Tuning a nanobody against a MobB domain protein

The target is a molybdopterin-guanine dinucleotide biosynthesis protein B (MobB) domain-containing protein from Alphaproteobacteria.

Target sequence: MKVIGIIGWKNSGKTFFAQRIIKKLTQKGINVASIKRAHHDFDIDTPNTDSYLLRKAGSKQVIVSSSKRWAKITELDNKKEKKLEELLRELTNTDVVIVEGFKKELHKKIEIINHSNENYLFNEIENVIAVVTDNKLNTSLPQFKKNEIDLIVNFILKY

Starting nanobody, numbered sequentially along the chain: QVQLVESGGGLVQAGGSLRLSCAASRRLSSFFAMAWFRQAPGKEREFVAKIIISINITTYGDSVKGRFTISRDNAEYLVYLQMDSLKPEDTAVYYCAAKEGYGPGFSADDYDYWGQGTQVTVSS

Structure prediction before any mutation:
């Protein structure tokens, strides 16, 4: 199982880029899972649906299930947030995992850069293996343009 | 016509190790993925390990993760299953399988070609 992070500053286009990478991997017959770190007041369920109402009524765990998909929601209350390694253990039958967020964890990462500035994450964050930007940067890291999705996918698979 | 021939099965004590081999009649590069499955008596075939041939990405079933390793040789005709820390629950017939087309490869129904199987017996 290969794990690749997508990191970048707010509005760098991380999610759009992750979507395109996932699409290409899936087209190659690769089973892909995704992990995204959300902000701490995130609600996954839609307000006033049955699952939302059961959770708001006090259910600490809610399971919704159908013939096509299922989900489990667990309230953490005062418990600590799960680390990336713990979340990875929840995945089964997965070839590649695309991780958005968790930038301080030890997995290999690609940084998406929208603006030419000096506050690049690869200067502060370990295990950044490439950058994606339409600007030219002064770094020894491999650089790709944002439209070079096939080249980036091949780099990820070879690494 | 594709032939897959497993070898290396046998009797081993719990905690021991065994290495299975699968010889293919075609170059491995002609397949998208190769896998090991196992079947205990009265059970369905269980996914054990998969390798995507062109990129060497390996994936394991939960019951064997950390103990088993799938690999291939440089001659491009052999796939291996290294089995360490063997348990009596690992006792089964082990099958090699190959898949030409793209797809997930975690179900026996996903595979096009099968070997005859080799027996592994782990004594307590």
């Amino acid at each position: 199982m290969k794990v690749i992070g997508i990191i970048g500053w707010k509005n760098s286009g991380k999610t759009f880029f992750a979507q395109r990478i996932i699409k290409k991997l899936t087209q190659k017959g690769i089973n892909v899972a995704s992990i995204k770190r959300a902000h701490h007041d995130f609600d996954i369920d839609t307000p006033n649906t049955d699952s939302y109402l059961l959770r708001k009524a006090g259910s600490k765990q809610v399971i919704v299930s159908s013939s096509k998909r299922w989900a489990k929601i667990t309230e953490l209350d005062n418990k600590k947030e799960k680390k990336l390694e713990e979340l990875l253990r929840e995945l089964t039958n997965t070839d590649v995992v695309i991780v958005e967020g968790f930038k301080k964890e030890l997995h290999k990462k690609i940084e998406i850069i929208n603006h030419s500035n000096e506050n690049y994450l690869f200067n502060e964050i370990e295990n950044v293996i490439a950058v994606v930007t339409d600007n030219k940067l002064n770094t020894s890291l491999p650089q790709f343009k944002k439209n070079e999705i096939d080249l980036i996918v091949n780099f990820i698979l070879k690494y | 016509q594709v032939q897959l021939v497993e070898s290396g099965g046998g009797l081993v004590q719990a905690g021991g190790s065994l290495r299975l081999s699968c010889a293919a009649s075609r170059r491995l590069s002609s397949f998208f993925a190769m896998a090991w499955f196992r079947q205990a008596p009265g059970k369905e075939r269980e996914f054990v390990a998969k390798i995507i041939i062109s990129i060497n990405i390996t994936t394991y079933g939960d019951s064997v993760k950390g103990r088993f390793t799938i690999s291939r040789d440089n001659a491009e005709y052999l796939v291996y299953l290294q089995m360490d820390s063997l348990k009596p629950e690992d006792t089964a017939v082990y099958y090699c399988a190959a898949k030409e087309g793209y797809g997930p490869g975690f179900s026996a129904d996903d595979y096009d070609y099968w070997g005859q199987g080799t027996q592994v017996t782990v004594s307590s």

All structures and outcomes here are computed predictions, not experimental measurements.

The first round makes the replacement Ile55→Ala in the nanobody's CDR2, where the isoleucine rests against Leu157 on a target helix. The modelled interface improves, and this design becomes the baseline. Alanine still reaches Leu157, so the branched isoleucine may have been an awkward shape for the site, though the contacts alone do not explain the gain.

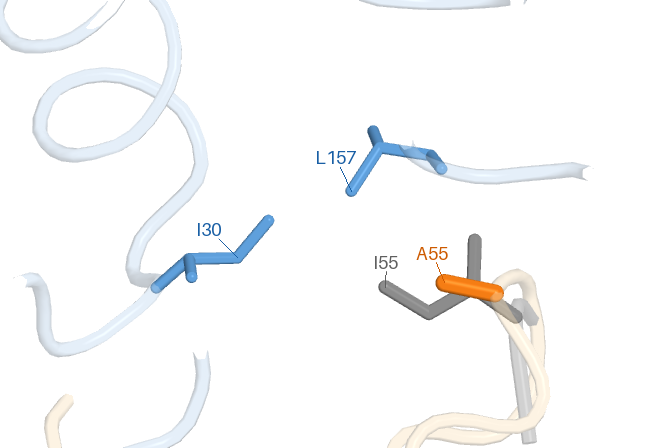
Ile55→Ala beside target Ile30 and Leu157, with the old side chain in gray, the new one in orange and target residues in blue. Only one of the repeated predictions is pictured each time, with dashes for its possible hydrogen bonds; the discussion ignores those that don't recur across predictions.

Next comes Phe106→Tyr in CDR3, whose ring lies against the target's loop residues Asn31 and Asn93. Predicted affinity is essentially unchanged, and phenylalanine stays. Tyrosine keeps both contacts and adds hydrogen bonds to target Asp95 and the backbone of Thr94. These bonds may only repay the cost of taking the polar groups out of water.

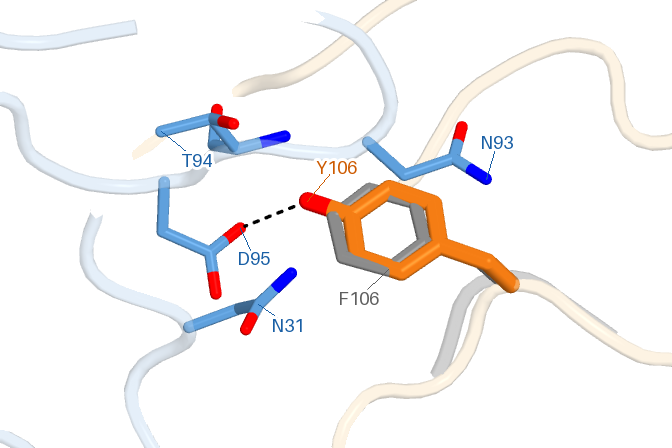
Phe106→Tyr with target Asn31, Asn93, Thr94 and Asp95.

Phe106→Ser exchanges the same ring, on the same two asparagines, for a small polar side chain. This is predicted to destabilize the complex severely, and it is discarded. The model can no longer place the nanobody reliably. Since tyrosine is tolerated, the likely requirement is a broad face to lay against the asparagines, which serine cannot supply.

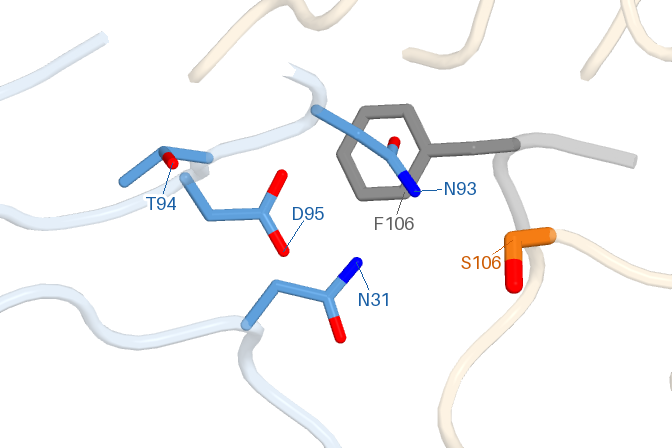
Phe106→Ser with target Asn31, Asn93, Thr94 and Asp95.

The fourth round combines Ile57→Lys, Tyr102→Gln and Phe106→Asn. In the baseline, Ile57 of CDR2 touches target Asp95, Tyr102 of CDR3 lies on target Lys28 and Gly29, and Phe106 covers the asparagine pair. By the model, the variant is far less likely to bind, and all three replacements are dropped. There is no dependable pose to inspect. Losing the ring at 106 could be enough, judging from serine, but the effects cannot be separated.

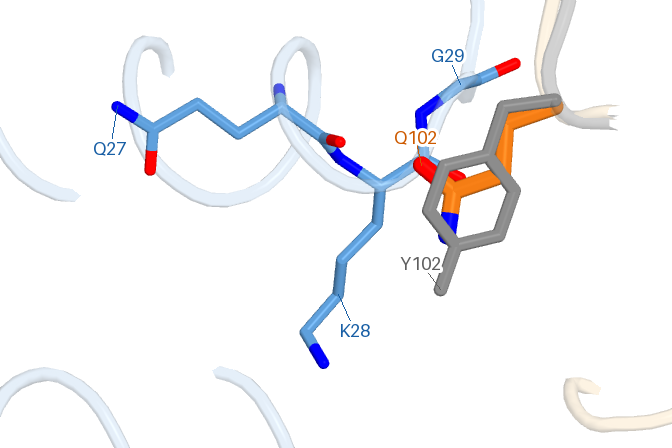
Tyr102→Gln near target Gln27, Lys28 and Gly29, with the variant laid onto the earlier design's pose.

In CDR1, Phe32→Tyr adds a hydroxyl to a ring that sits against target Gly29. The modelled interface is about as good as before, so the baseline stands. Tyrosine remains on Gly29 and hydrogen bonds to the target backbone at Lys28 and Gly29. As at position 106, the new bonds probably just replace ones made with water.

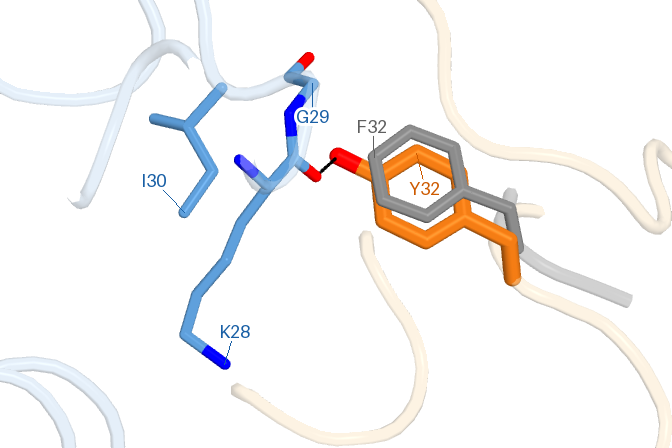
Phe32→Tyr beside target Lys28, Gly29 and Ile30.

Round six brings Ile52→Pro, Tyr102→Trp and Phe106→Leu together. Ile52, in CDR2, leans on target Asp95, while the two aromatics cover the target's Lys28 and Gly29 and its asparagine pair, respectively. The combination is expected to reduce affinity sharply and is not kept. No trustworthy binding arrangement emerges. Proline could distort CDR2, tryptophan could crowd its site and leucine lacks a flat face, but no single replacement can be blamed.

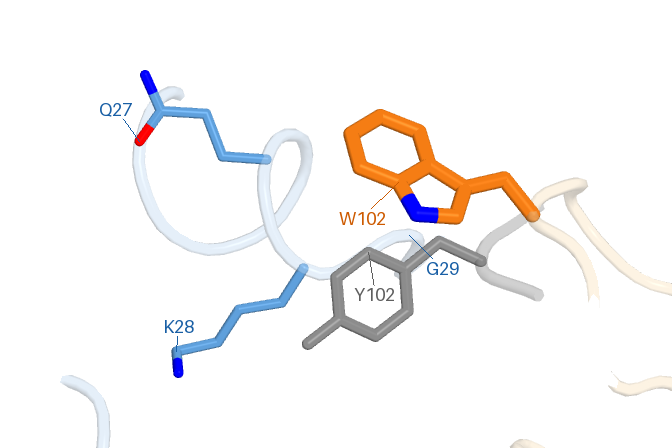
Tyr102→Trp near target Gln27, Lys28 and Gly29, with the variant superimposed on the earlier design's pose.

Round seven combines Ser54→Glu, Tyr102→Arg and Pro104→Gly. Ser54 in CDR2 has no consistent partner, Tyr102 lies on target Lys28 and Gly29, and Pro104 in CDR3 only grazes target Gly29 and Asp95. Together they are predicted to stabilize the complex, and all three enter the baseline. Arg102 rests against Lys28 and hydrogen bonds to the backbone of target Gln27. Glu54 finds no lasting contact, and Gly104 brushes target Gly29 and Asn31. Arginine's long reach to the backbone is a plausible contribution, as is a more flexible CDR3, but this round cannot apportion the credit.

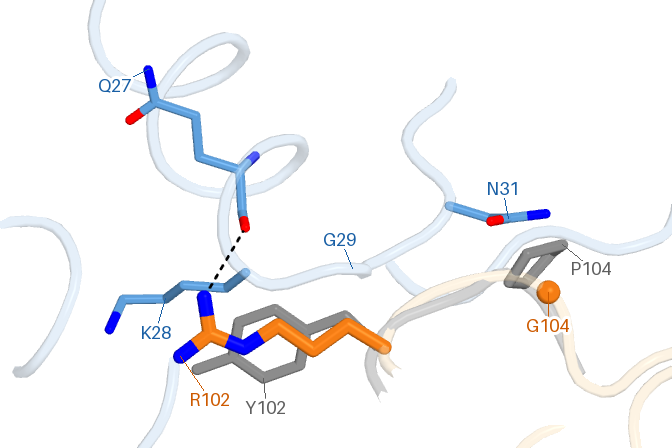
Tyr102→Arg and Pro104→Gly with target Gln27, Lys28, Gly29 and Asn31.

Ile52→Gly then removes a CDR2 side chain that contacts target Asp95. The modelled interface deteriorates badly, so isoleucine is retained. With glycine, the nanobody's placement becomes uncertain. The replacement probably leaves a gap and also loosens the loop that presents binder residues 55 and 57.

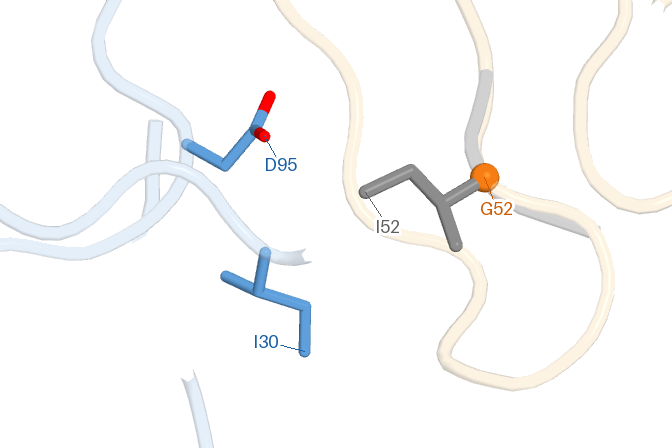
Ile52→Gly near target Ile30 and Asp95, with the variant laid onto the earlier design's pose.

Thr58→Val changes a CDR2 residue whose backbone hydrogen bonds to the backbone of target Met1. It is expected neither to help nor to hurt, and threonine stays. Valine makes the same bond, which makes sense for a similarly shaped residue at a position that engages through its main chain.

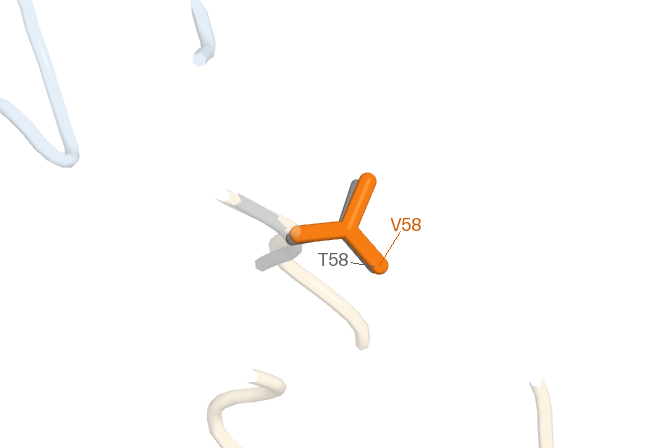
Thr58→Val, with no target residue close enough to be drawn.

Round ten tries Ile57→Leu, moving the branch point of a side chain that touches only target Asp95. This is expected to enhance affinity, and leucine joins the baseline. It contacts Lys2, Ile30, Asp95, Val96 and Leu157 of the target, while the binder's Ile52 shifts from Asp95 to Ile30. Branching farther from the backbone seems to let leucine settle into a largely hydrophobic patch where the target's strands, loops and helix meet.

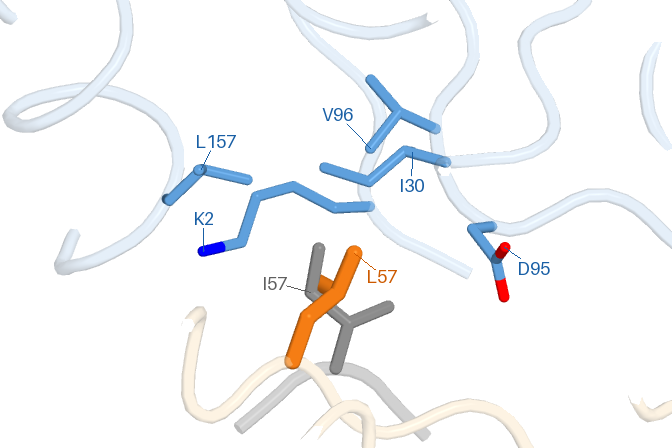
Ile57→Leu among target Lys2, Ile30, Asp95, Val96 and Leu157.

Leu57→Gly takes away the side chain occupying that patch. The model finds this variant much less likely to bind, and leucine remains. No well-defined complex is predicted, presumably because glycine leaves the patch uncovered and makes CDR2 more mobile.

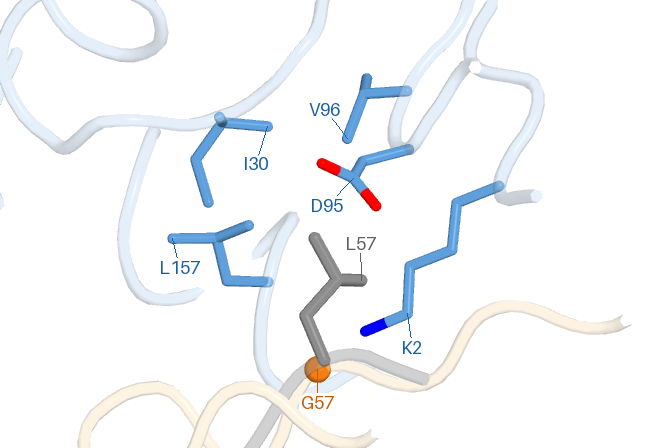
Leu57→Gly among target Lys2, Ile30, Asp95, Val96 and Leu157.

Leu57→Tyr instead puts an aromatic ring where leucine meets those target residues. It is predicted to destabilize the complex greatly and is set aside. Yet tyrosine keeps all of leucine's partners and adds a hydrogen bond to the backbone of target Asp95, so the contacts do not account for the loss. Perhaps the longer, rigid ring fits only with strain.

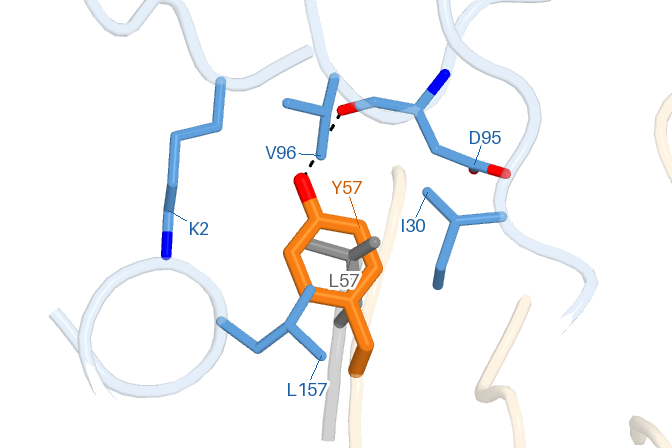
Leu57→Tyr among target Lys2, Ile30, Asp95, Val96 and Leu157.

Back in CDR1, Phe32→Ala trims the ring on target Gly29 to a methyl group. The replacement is expected to hurt, and phenylalanine is kept. Alanine has no persistent contact with the target. Glycine leaves the target backbone exposed, and it apparently takes a large side chain such as phenylalanine or tyrosine to reach and cover it.

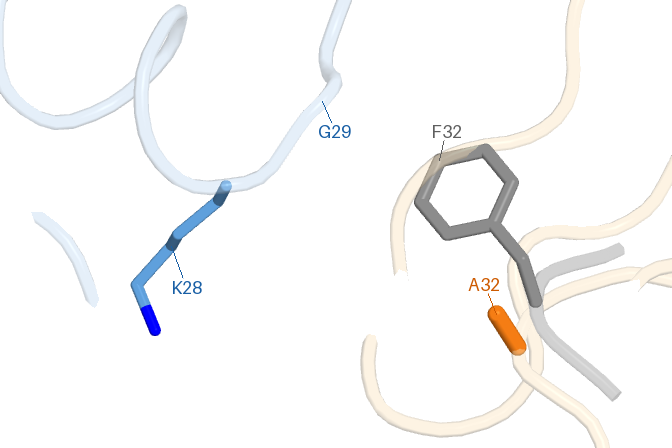
Phe32→Ala beside target Lys28 and Gly29.

Arg102→Tyr restores the starting residue in place of the arginine bonded to the backbone of target Gln27. The modelled interface deteriorates, so arginine stays. Tyrosine lies against target Lys28 and hydrogen bonds to it, but the binder's Phe32 moves from Gly29 to Lys28, and its Leu57 loses target Ile30. With Glu54 and Gly104 still present, this isolates a benefit of arginine in the current baseline, possibly because it lets the other loops seat better.

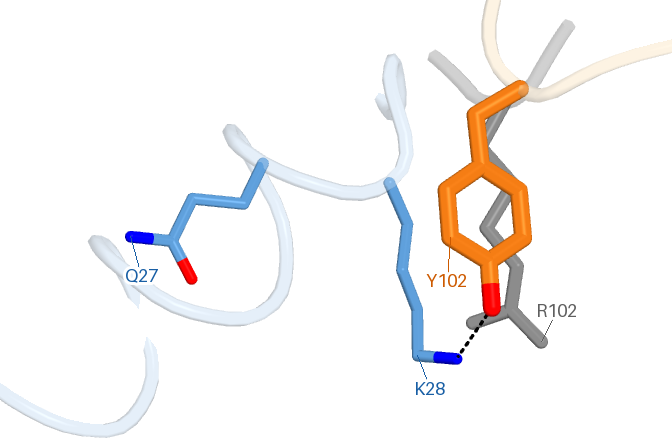
Arg102→Tyr near target Gln27 and Lys28, with the old binder laid onto the new pose.

Ala55→Trp puts a large ring system where alanine touches target Leu157. By the model, the variant is more likely to bind, and it becomes the baseline. Tryptophan spans target Lys28, Ile30 and Leu157, and the binder's Gly103 gains a main-chain hydrogen bond with target Gly29. In exchange, binder Ile52 loses target Ile30, and binder Leu57 loses target Asp95. The flat indole probably covers nonpolar surface that alanine cannot reach. Since both replacements here bring predicted gains, isoleucine's drawback was more likely shape than size.

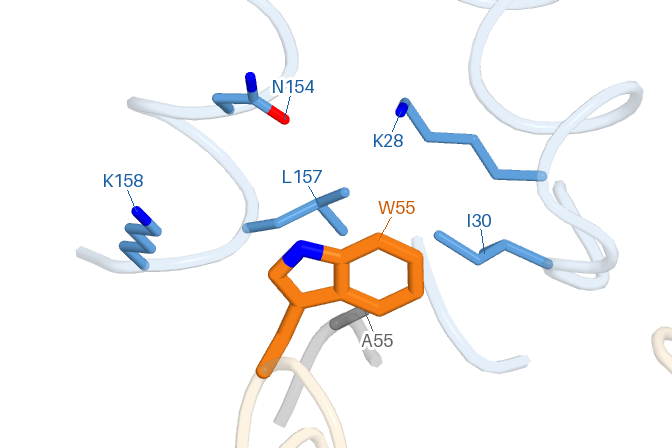
Ala55→Trp with target Lys28, Ile30, Asn154, Leu157 and Lys158.

Met34→Ile alters a CDR1 residue with no regular contact on the target. Predicted affinity stays about level, and methionine is retained. Isoleucine does not engage the target either. The bond between binder Gly103 and target Gly29 disappears, which suggests that the interface depends little on it.

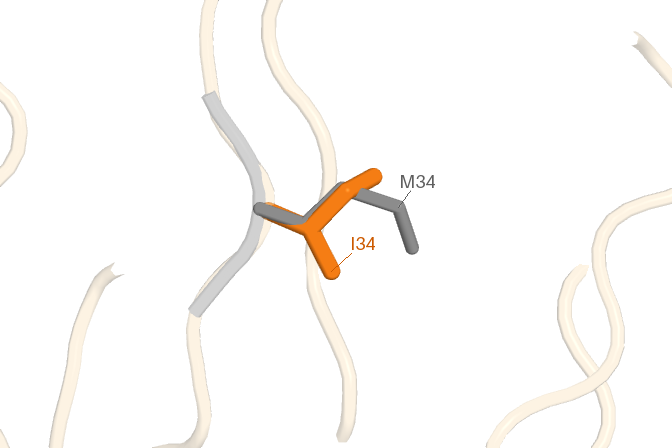
Met34→Ile, with no target residue near enough to be shown.

The best design is the one from round fifteen, carrying Ser54→Glu, Ile55→Trp, Ile57→Leu, Tyr102→Arg and Pro104→Gly. Its interface is confidently predicted, and by the model it is far more likely to bind than the starting nanobody.

Final sequence: QVQLVESGGGLVQAGGSLRLSCAASRRLSSFFAMAWFRQAPGKEREFVAKIIIEWNLTTYGDSVKGRFTISRDNAEYLVYLQMDSLKPEDTAVYYCAAKEGRGGGFSADDYDYWGQGTQVTVSS

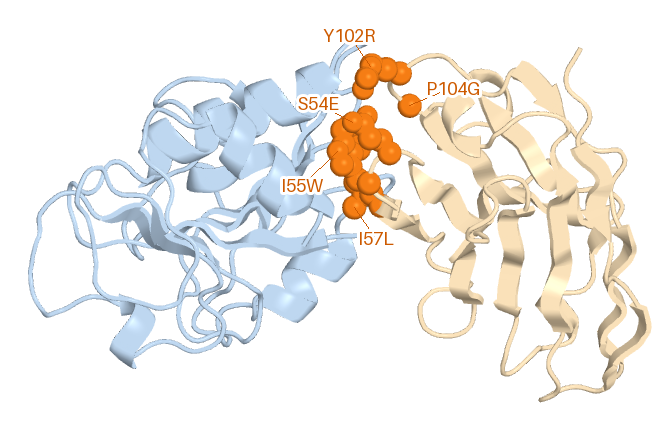
The whole final complex, with the target in pale blue, the binder in pale orange and side chains that differ from the start as orange spheres.

Against this target, the predictions favor well-fitted hydrophobic side chains in CDR2: tryptophan at 55 across target Lys28, Ile30 and Leu157, leucine at 57 against target Lys2 and Ile30, and isoleucine retained at 52. On the other loops they favor phenylalanine or tyrosine at 32, over target Gly29, and at 106, over target Asn31 and Asn93. Arginine is preferred to tyrosine at 102, where it bonds to the target backbone, at Lys28 in the final model. The starting and final designs share a salt bridge from binder Lys50 and a hydrogen bond from binder Thr59, both to target Asp95, though neither position is varied. They also share the main-chain bond from binder residue 58 to target Met1, which valine supports as well as threonine.

The predictions argue against glycine at 52 or 57, tyrosine at 57, and small residues in place of the rings at 32 and 106. They give little reason to pursue extra hydrogen bonds for their own sake, since the shape and reach of a side chain appear to count for more on this surface.